Designing a minibinder against a Prevotellaceae hemagglutinin/hemolysin family protein

The target is a hemagglutinin/hemolysin family protein from Prevotellaceae, possibly a single domain of it: MGALQWLVHNACLIELARKGIEYAQRILRGIKFNKVMVKKLGKKEFAHEVWLEGMKRRVDTVMKNGKKVISRKATQLSDVTEETAKKYIDEVARYKGQGVQNPGRMEEGVTKIADDAEAVLSVPKQKELIPQNITDYANKHRVDIVPENEVRMEDLDNW

The starting binder, and first template, was: MFEDFEERVNKLSDELVNEYEDEFLAALAASSGGLSEDEKKDKYLDFVDEMRIKAFFIVFIQDQ

This is the structural model for those sequences.
């Protein structure tokens, strides 16, 4: 019963995307990018969809040793506003030092994302040079923007 | 525009996961005979995706 309702919602979203509803297409790209990267990273060294204590936020991926945190955005950074790009950077930067709500998802003894963790904004292959002001802002906040060059935006449009 | 919409969807998705997570995990435990821990983690990720899709429809309808 619940699983059938699930399948109907999935089918409806896919149908909206096939009909050209842009917002549905963008949400599906995000879901697809997450799935591709979870497969690439695996579950041995990384935990996915991890609740952060105190923030009531779920981070896309954290390394189980606490030394890396990843937020993913299925977008072209040249296509978003400077304000939006800075929000993405600020978001992942804030995850450094945050406690993990369920430490059992982490290596033994690791209860938080390290204060000096590598903070990554993961994006698909970028078609255009990332605007310099966005790169400068990321560097200032010690966030690595990592284009996943094996994942093109076009590859996320297979509905 | 979409970025504000996406933020609202992600926030609601987190709220939905928080609300239904215990029920989902209990149901998974009751019906998951033979699944490895890795397979159970995959089912959890599917659940999270479904909550994002549900959040999409709630927010999308609100904006109509």
């Amino acid at each position: 019963m619940g699983a059938l309702q699930w399948l109907v919602h999935n089918a409806c979203l896919i149908e909206l995307a096939r009909k050209g509803i842009e917002y549905a297409q963008r949400i599906l790209r995000g879901i697809k990018f997450n799935k591709v990267m979870v497969k690439k990273l695996g579950k041995k060294e990384f935990a996915h969809e991890v609740w952060l204590e105190g923030m009531k936020r779920r981070v896309d991926t954290v390394m189980k040793n606490g030394k890396k945190v990843i937020s993913r955005k299925a977008t072209q950074l040249s296509d978003v506003t400077e304000e939006t790009a800075k929000k993405y950077i600020d978001e992942v930067a804030r995850y450094k030092g945050q406690g993990v709500q369920n430490p059992g998802r982490m290596e033994e003894g690791v209860t938080k994302i390290a204060d000096d963790a590598e903070a990554v904004l993961s994006v698909p292959k970028q078609k255009e040079l990332i605007p310099q002001n966005i790169t400068d802002y990321a560097n200032k906040h010690r966030v690595d923007i990592v284009p996943e060059n094996e994942v093109r935006m076009e590859d996320l449009d297979n509905w | 525009m979409f970025e504000d919409f996406e933020e609202r969807v992600n926030k609601l998705s987190d709220e939905l996961v928080n609300e239904y997570e215990d029920e989902f995990l209990a149901a998974l435990a009751a019906s998951s005979g033979g699944l490895s821990e890795d397979e159970k983690k995959d089912k959890y990720l599917d659940f999270v995706d479904e909550m994002r899709i549900k959040a999409f429809f709630i927010v999308f309808i609100q904006d109509q």

All structures here were computed, and every binding outcome is a prediction drawn from them, not a measurement.

Round 1. The short version for F5Y/D49E: likely much worse binding. Both new side chains kept their old partners, Y5 against target Y23 and binder E49 against target I31 and K35. Nearby, however, binder F2 lost its backbone hydrogen bond to Y23 and its contact with target I27, and binder D46 lost its salt bridge to K35. The slightly larger side chains may have unsettled their neighbours.

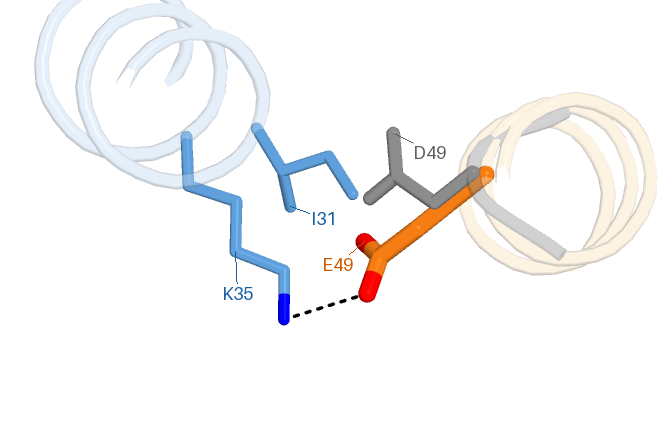
D49E beside target I31 and K35, with the old side chain in gray, the new one in orange and target residues in blue. Each close-up shows one of several predicted models, with close polar atoms joined by dashes; a bond that most other predictions lack is treated as absent in the text.

Round 2. V17T/L45P probably impaired binding severely. T17 stayed against target W51 and hydrogen-bonded to target R58. But where L45 had rested on target V38 and E49, proline only grazed E49, and binder D38 lost its salt bridge to target K43. Proline disrupts helices, making it the natural suspect in helix 2, though it was not tested alone.

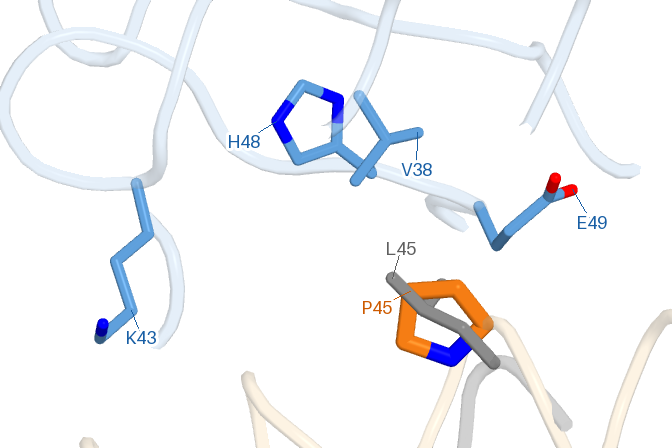
L45P with target V38, K43, H48 and E49.

Round 3. With E50Y/I53F, predicted recognition of the target deteriorated sharply. Binder I53 had nestled among target H9, N10, L13 and I31, whereas F53 kept only L13. Y50 hardly reached target W6, E50's former partner, and binder F57 came away from H9 and L13. The aromatic rings may have been too bulky to sit against this helical surface.

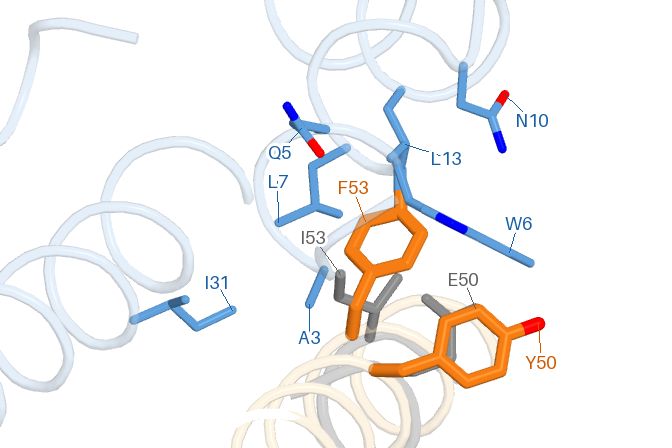
I53F and E50Y near target W6, N10, L13 and I31.

Round 4. F5W/E50D was a large loss for predicted binding. Binder W5 added target I27 to its Y23 contact, but binder F2 gave up I27 and its hydrogen bond to Y23, as when position 5 grew in round 1. The shorter D50 no longer held target W6. Either change could have been responsible.

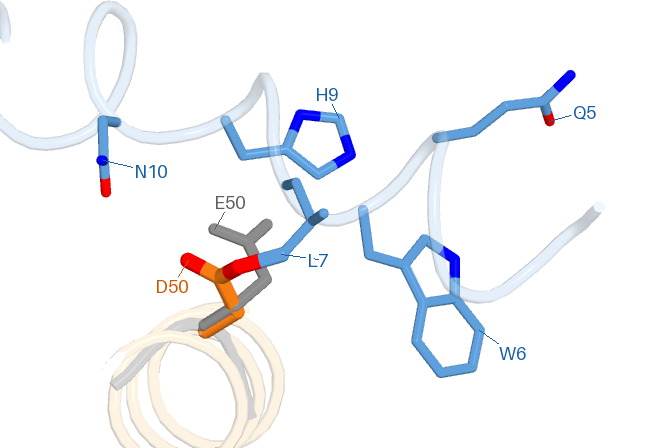
E50D near target Q5, W6, H9 and N10.

Round 5. The M1N/D49A variant was predicted to bind about as well as the template. The binder's first residue only brushed target Y23 in either form. Alanine dropped D49's contacts with target I31 and K35, and binder D46's salt bridge to K35 went too. Those bridges thus looked dispensable, and were a poor explanation for round 1.

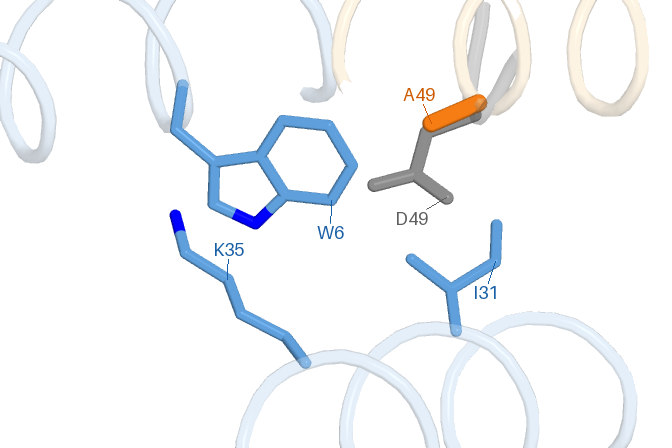
D49A with target W6, I31 and K35.

Round 6. The binder bearing K41R/Y44I was expected to engage the target less tightly than the template. R41 still lay against target K43, without the lysine's close approach to the like-charged target K64. I44 lost the tyrosine's faint contact with target E49 and W51, while target R58 switched its salt bridge from binder D14 to binder E21. These modest shifts left the cause unclear.

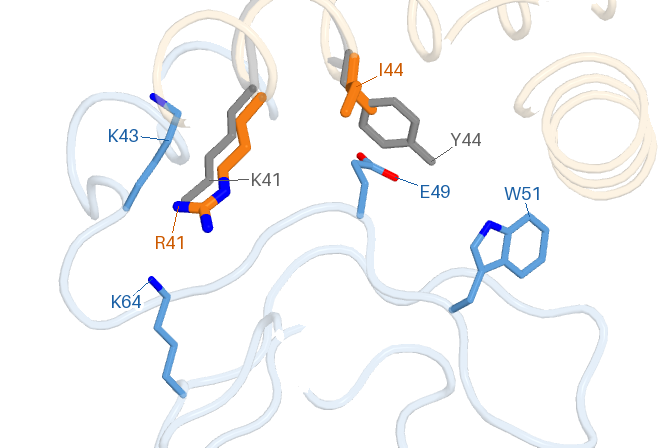
K41R and Y44I with target K43, E49, W51 and K64.

Round 7. The short version for M1N/Y20R: likely better binding. Binder N1 skimmed target Y23 as methionine had, and neither residue at position 20 made a lasting contact. Binder R52, however, gained a salt bridge to target E49, so any benefit was presumably indirect. Both mutations were carried into the new template.

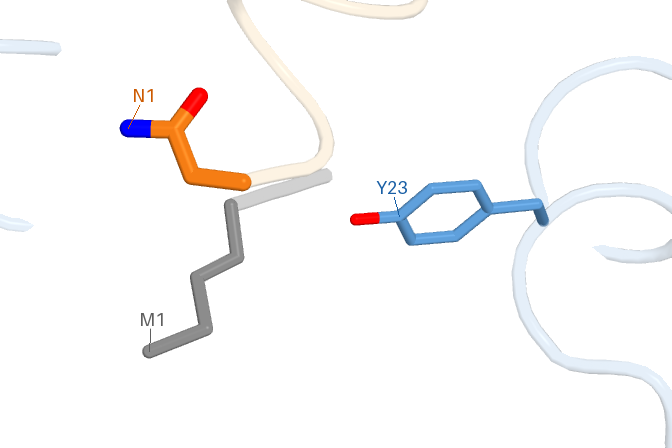
M1N beside target Y23.

Round 8. F2L/E3R probably weakened binding greatly. L2 touched target E22, Y23 and R26 but lacked F2's hydrogen bond to Y23 and its contact with target I27. Reversing the charge at position 3 exchanged a salt bridge with target R26 for one with target E83. Binder R52 also lost its new bridge to target E49.

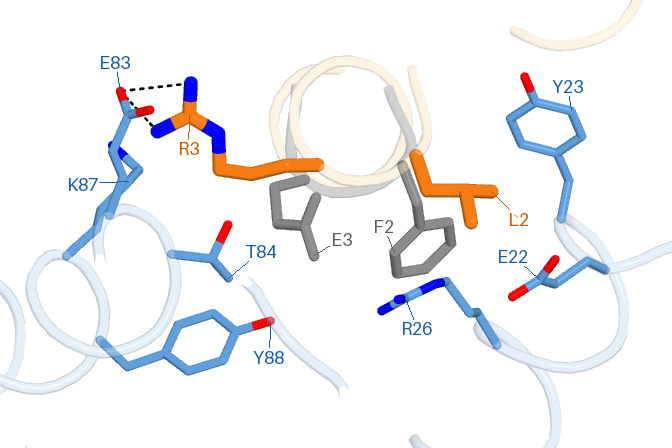
F2L and E3R among target E22, Y23, R26, E83 and T84.

Round 9. With N1Q/E3D, modelled recognition of the target declined. Q1 remained at the fringe of target Y23. D3 hydrogen-bonded to target T84 but, being shorter than glutamate, seemed unable to reach target R26. As in round 8, the bridge from binder R52 to target E49 disappeared as well.

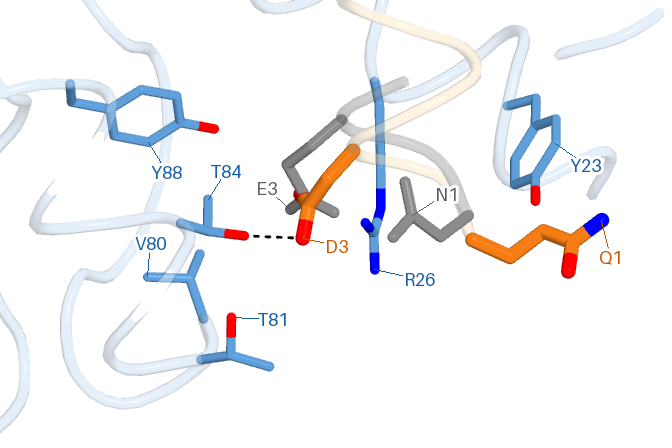
E3D and N1Q near target Y23, R26 and T84.

Round 10. Y44I/F56L was a loss for predicted binding. Binder F56 had spanned target L13, L16, Y23, A24 and I27. Leucine kept A24 and I27 and found target L28, but gave up the rest, while binder F57 lost target C12, L13 and L16. This hydrophobic patch seemed to need the broad ring, although I44, again without a stable contact, may have contributed.

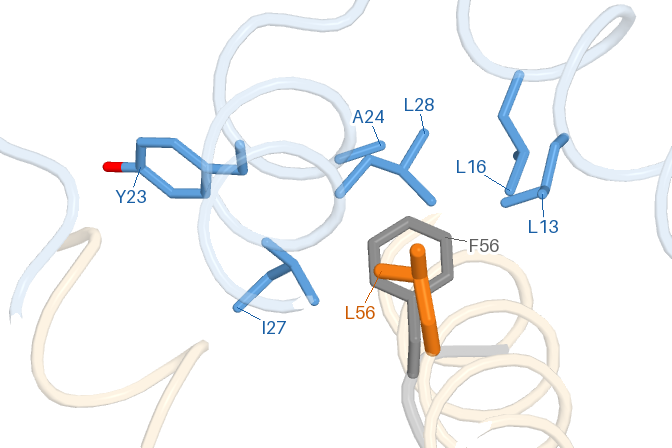
F56L with target L13, L16, Y23, A24, I27 and L28.

Round 11. The F2Y/D14L variant was predicted to bind far worse. Y2 preserved all of F2's contacts, while L14 kept target W51 but lost target R58. That pointed tentatively to position 14, where leucine cannot complement a positively charged arginine as aspartate does.

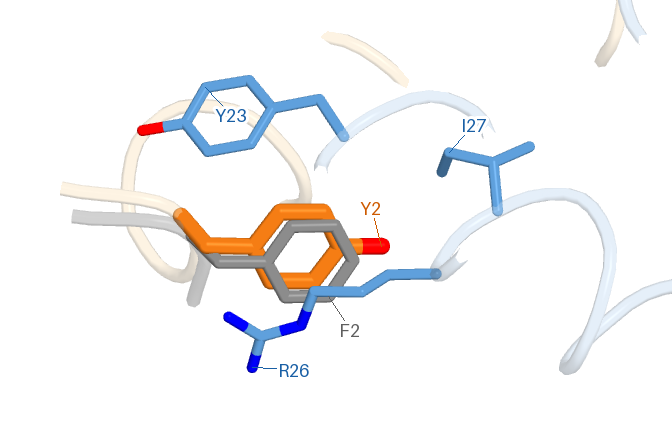
F2Y with target Y23, R26 and I27.

Round 12. The binder bearing S13K/F60W was expected to engage the target more tightly than the template. Binder S13 had no regular partner, whereas the longer, positive K13 formed a salt bridge with target E49. W60 kept target I21 and extended to target Y23. Binder D14 also gained contact with target R57 and a backbone hydrogen bond to target R58. Both mutations joined the template.

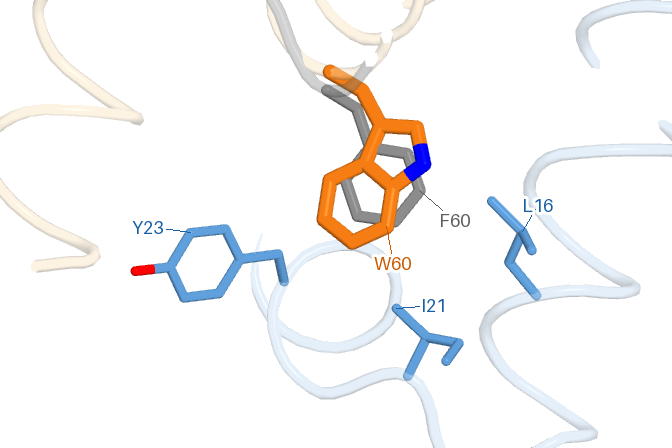
F60W with target L16, I21 and Y23.

Round 13. The short version for F2H/E50Q: likely no change. Q50 still rested on target W6, suggesting that length mattered more there than charge. H2 lost the hydrogen bond to target Y23 and the contact with target I27, but binder V9 and R52 took up I27, and binder E6 paired with target R26. Losing those F2 contacts was therefore not always costly.

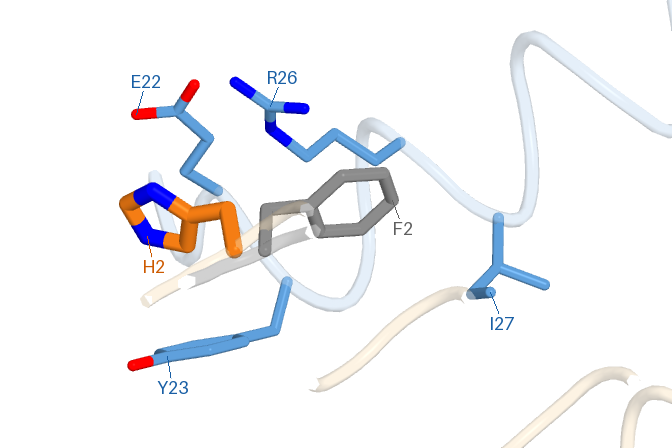
F2H with target E22, Y23, R26 and I27.

Round 14. K54L/W60F probably made no difference to binding. Binder K54 had only skirted target Q5 and H9, and leucine made no steady contact. Restoring F60 kept target I21 but surrendered target Y23. This hinted that K13 mattered more than W60 in round 12, although K54L clouded the comparison. The template kept W60.

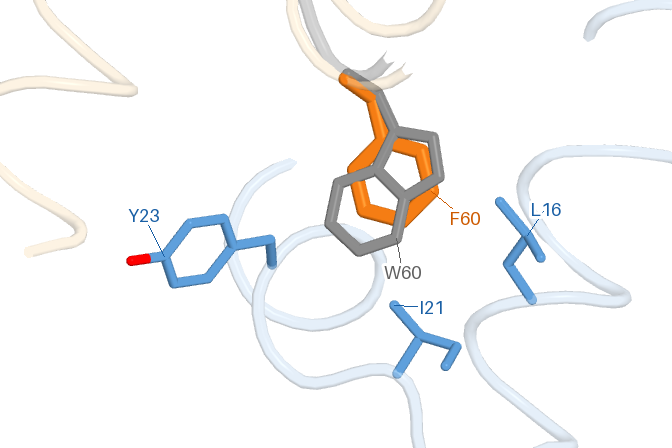
W60F with target L16, I21 and Y23.

Round 15. With E21D/R52D, predicted recognition of the target fell steeply. Binder E21 had formed a salt bridge with target R58, and binder R52 had touched target I31 and paired with target E49. The variant could not be placed reliably, so its contacts were unknown. Aspartate at 52 might repel E49, and the shorter acid at 21 might miss R58.

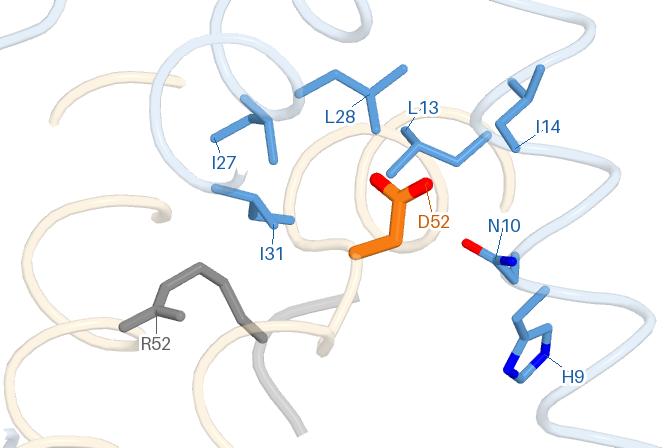
R52D laid onto the template's pose, near target L13, I27, L28 and I31.

Round 16. D38Q/F56L was a large loss for predicted binding. The uncharged Q38 still touched target K43 but could not form a salt bridge. L56 again withdrew from target L13, L16 and Y23. Binder D14 lost its backbone hydrogen bond to target R58, and binder L45 lost target V38. The repeat strengthened the case for F56 without isolating it.

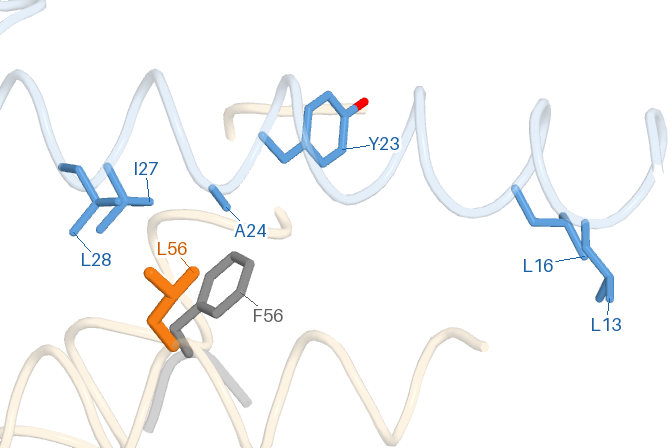
F56L with target L13, L16, Y23, A24, I27 and L28.

The best design came from round 12 and carried M1N/S13K/Y20R/F60W. It had a confidently modelled interface and was predicted to bind far better than the start.

Final sequence: NFEDFEERVNKLKDELVNEREDEFLAALAASSGGLSEDEKKDKYLDFVDEMRIKAFFIVWIQDQ

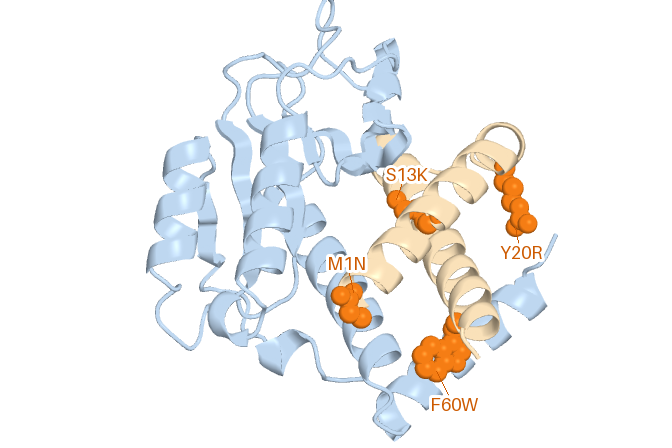
The final complex, with the target in pale blue, the binder in pale orange and side chains that differ from the start as orange spheres.

Since mutations came in pairs, the lessons for single positions are inferences. The predictions favor a hydrophobic core on binder helix 2: isoleucine at 53 against target H9, N10, L13 and I31, phenylalanines at 56 and 57 over target L13 and L16, and an aromatic at 60 on target I21. On helix 1, they favor F5 against target Y23, with F2 or possibly histidine beside it, and a full-length glutamate at 3.

Around that core, they favor complementary charges: binder K13 and R52 for target E49, binder D14 and E21 for target R58, and binder D38 for target K43. Binder L45 suits target V38, and glutamate or glutamine at 50 suits target W6. Binder positions 49 and 54 appeared to tolerate losing their contacts.

The changes to avoid are those seen in designs with weaker predicted binding, chiefly larger rings at 5 or 53, leucine at 56, isoleucine at 44, proline in helix 2, and removing or reversing the charges at 3, 14, 38 and 52.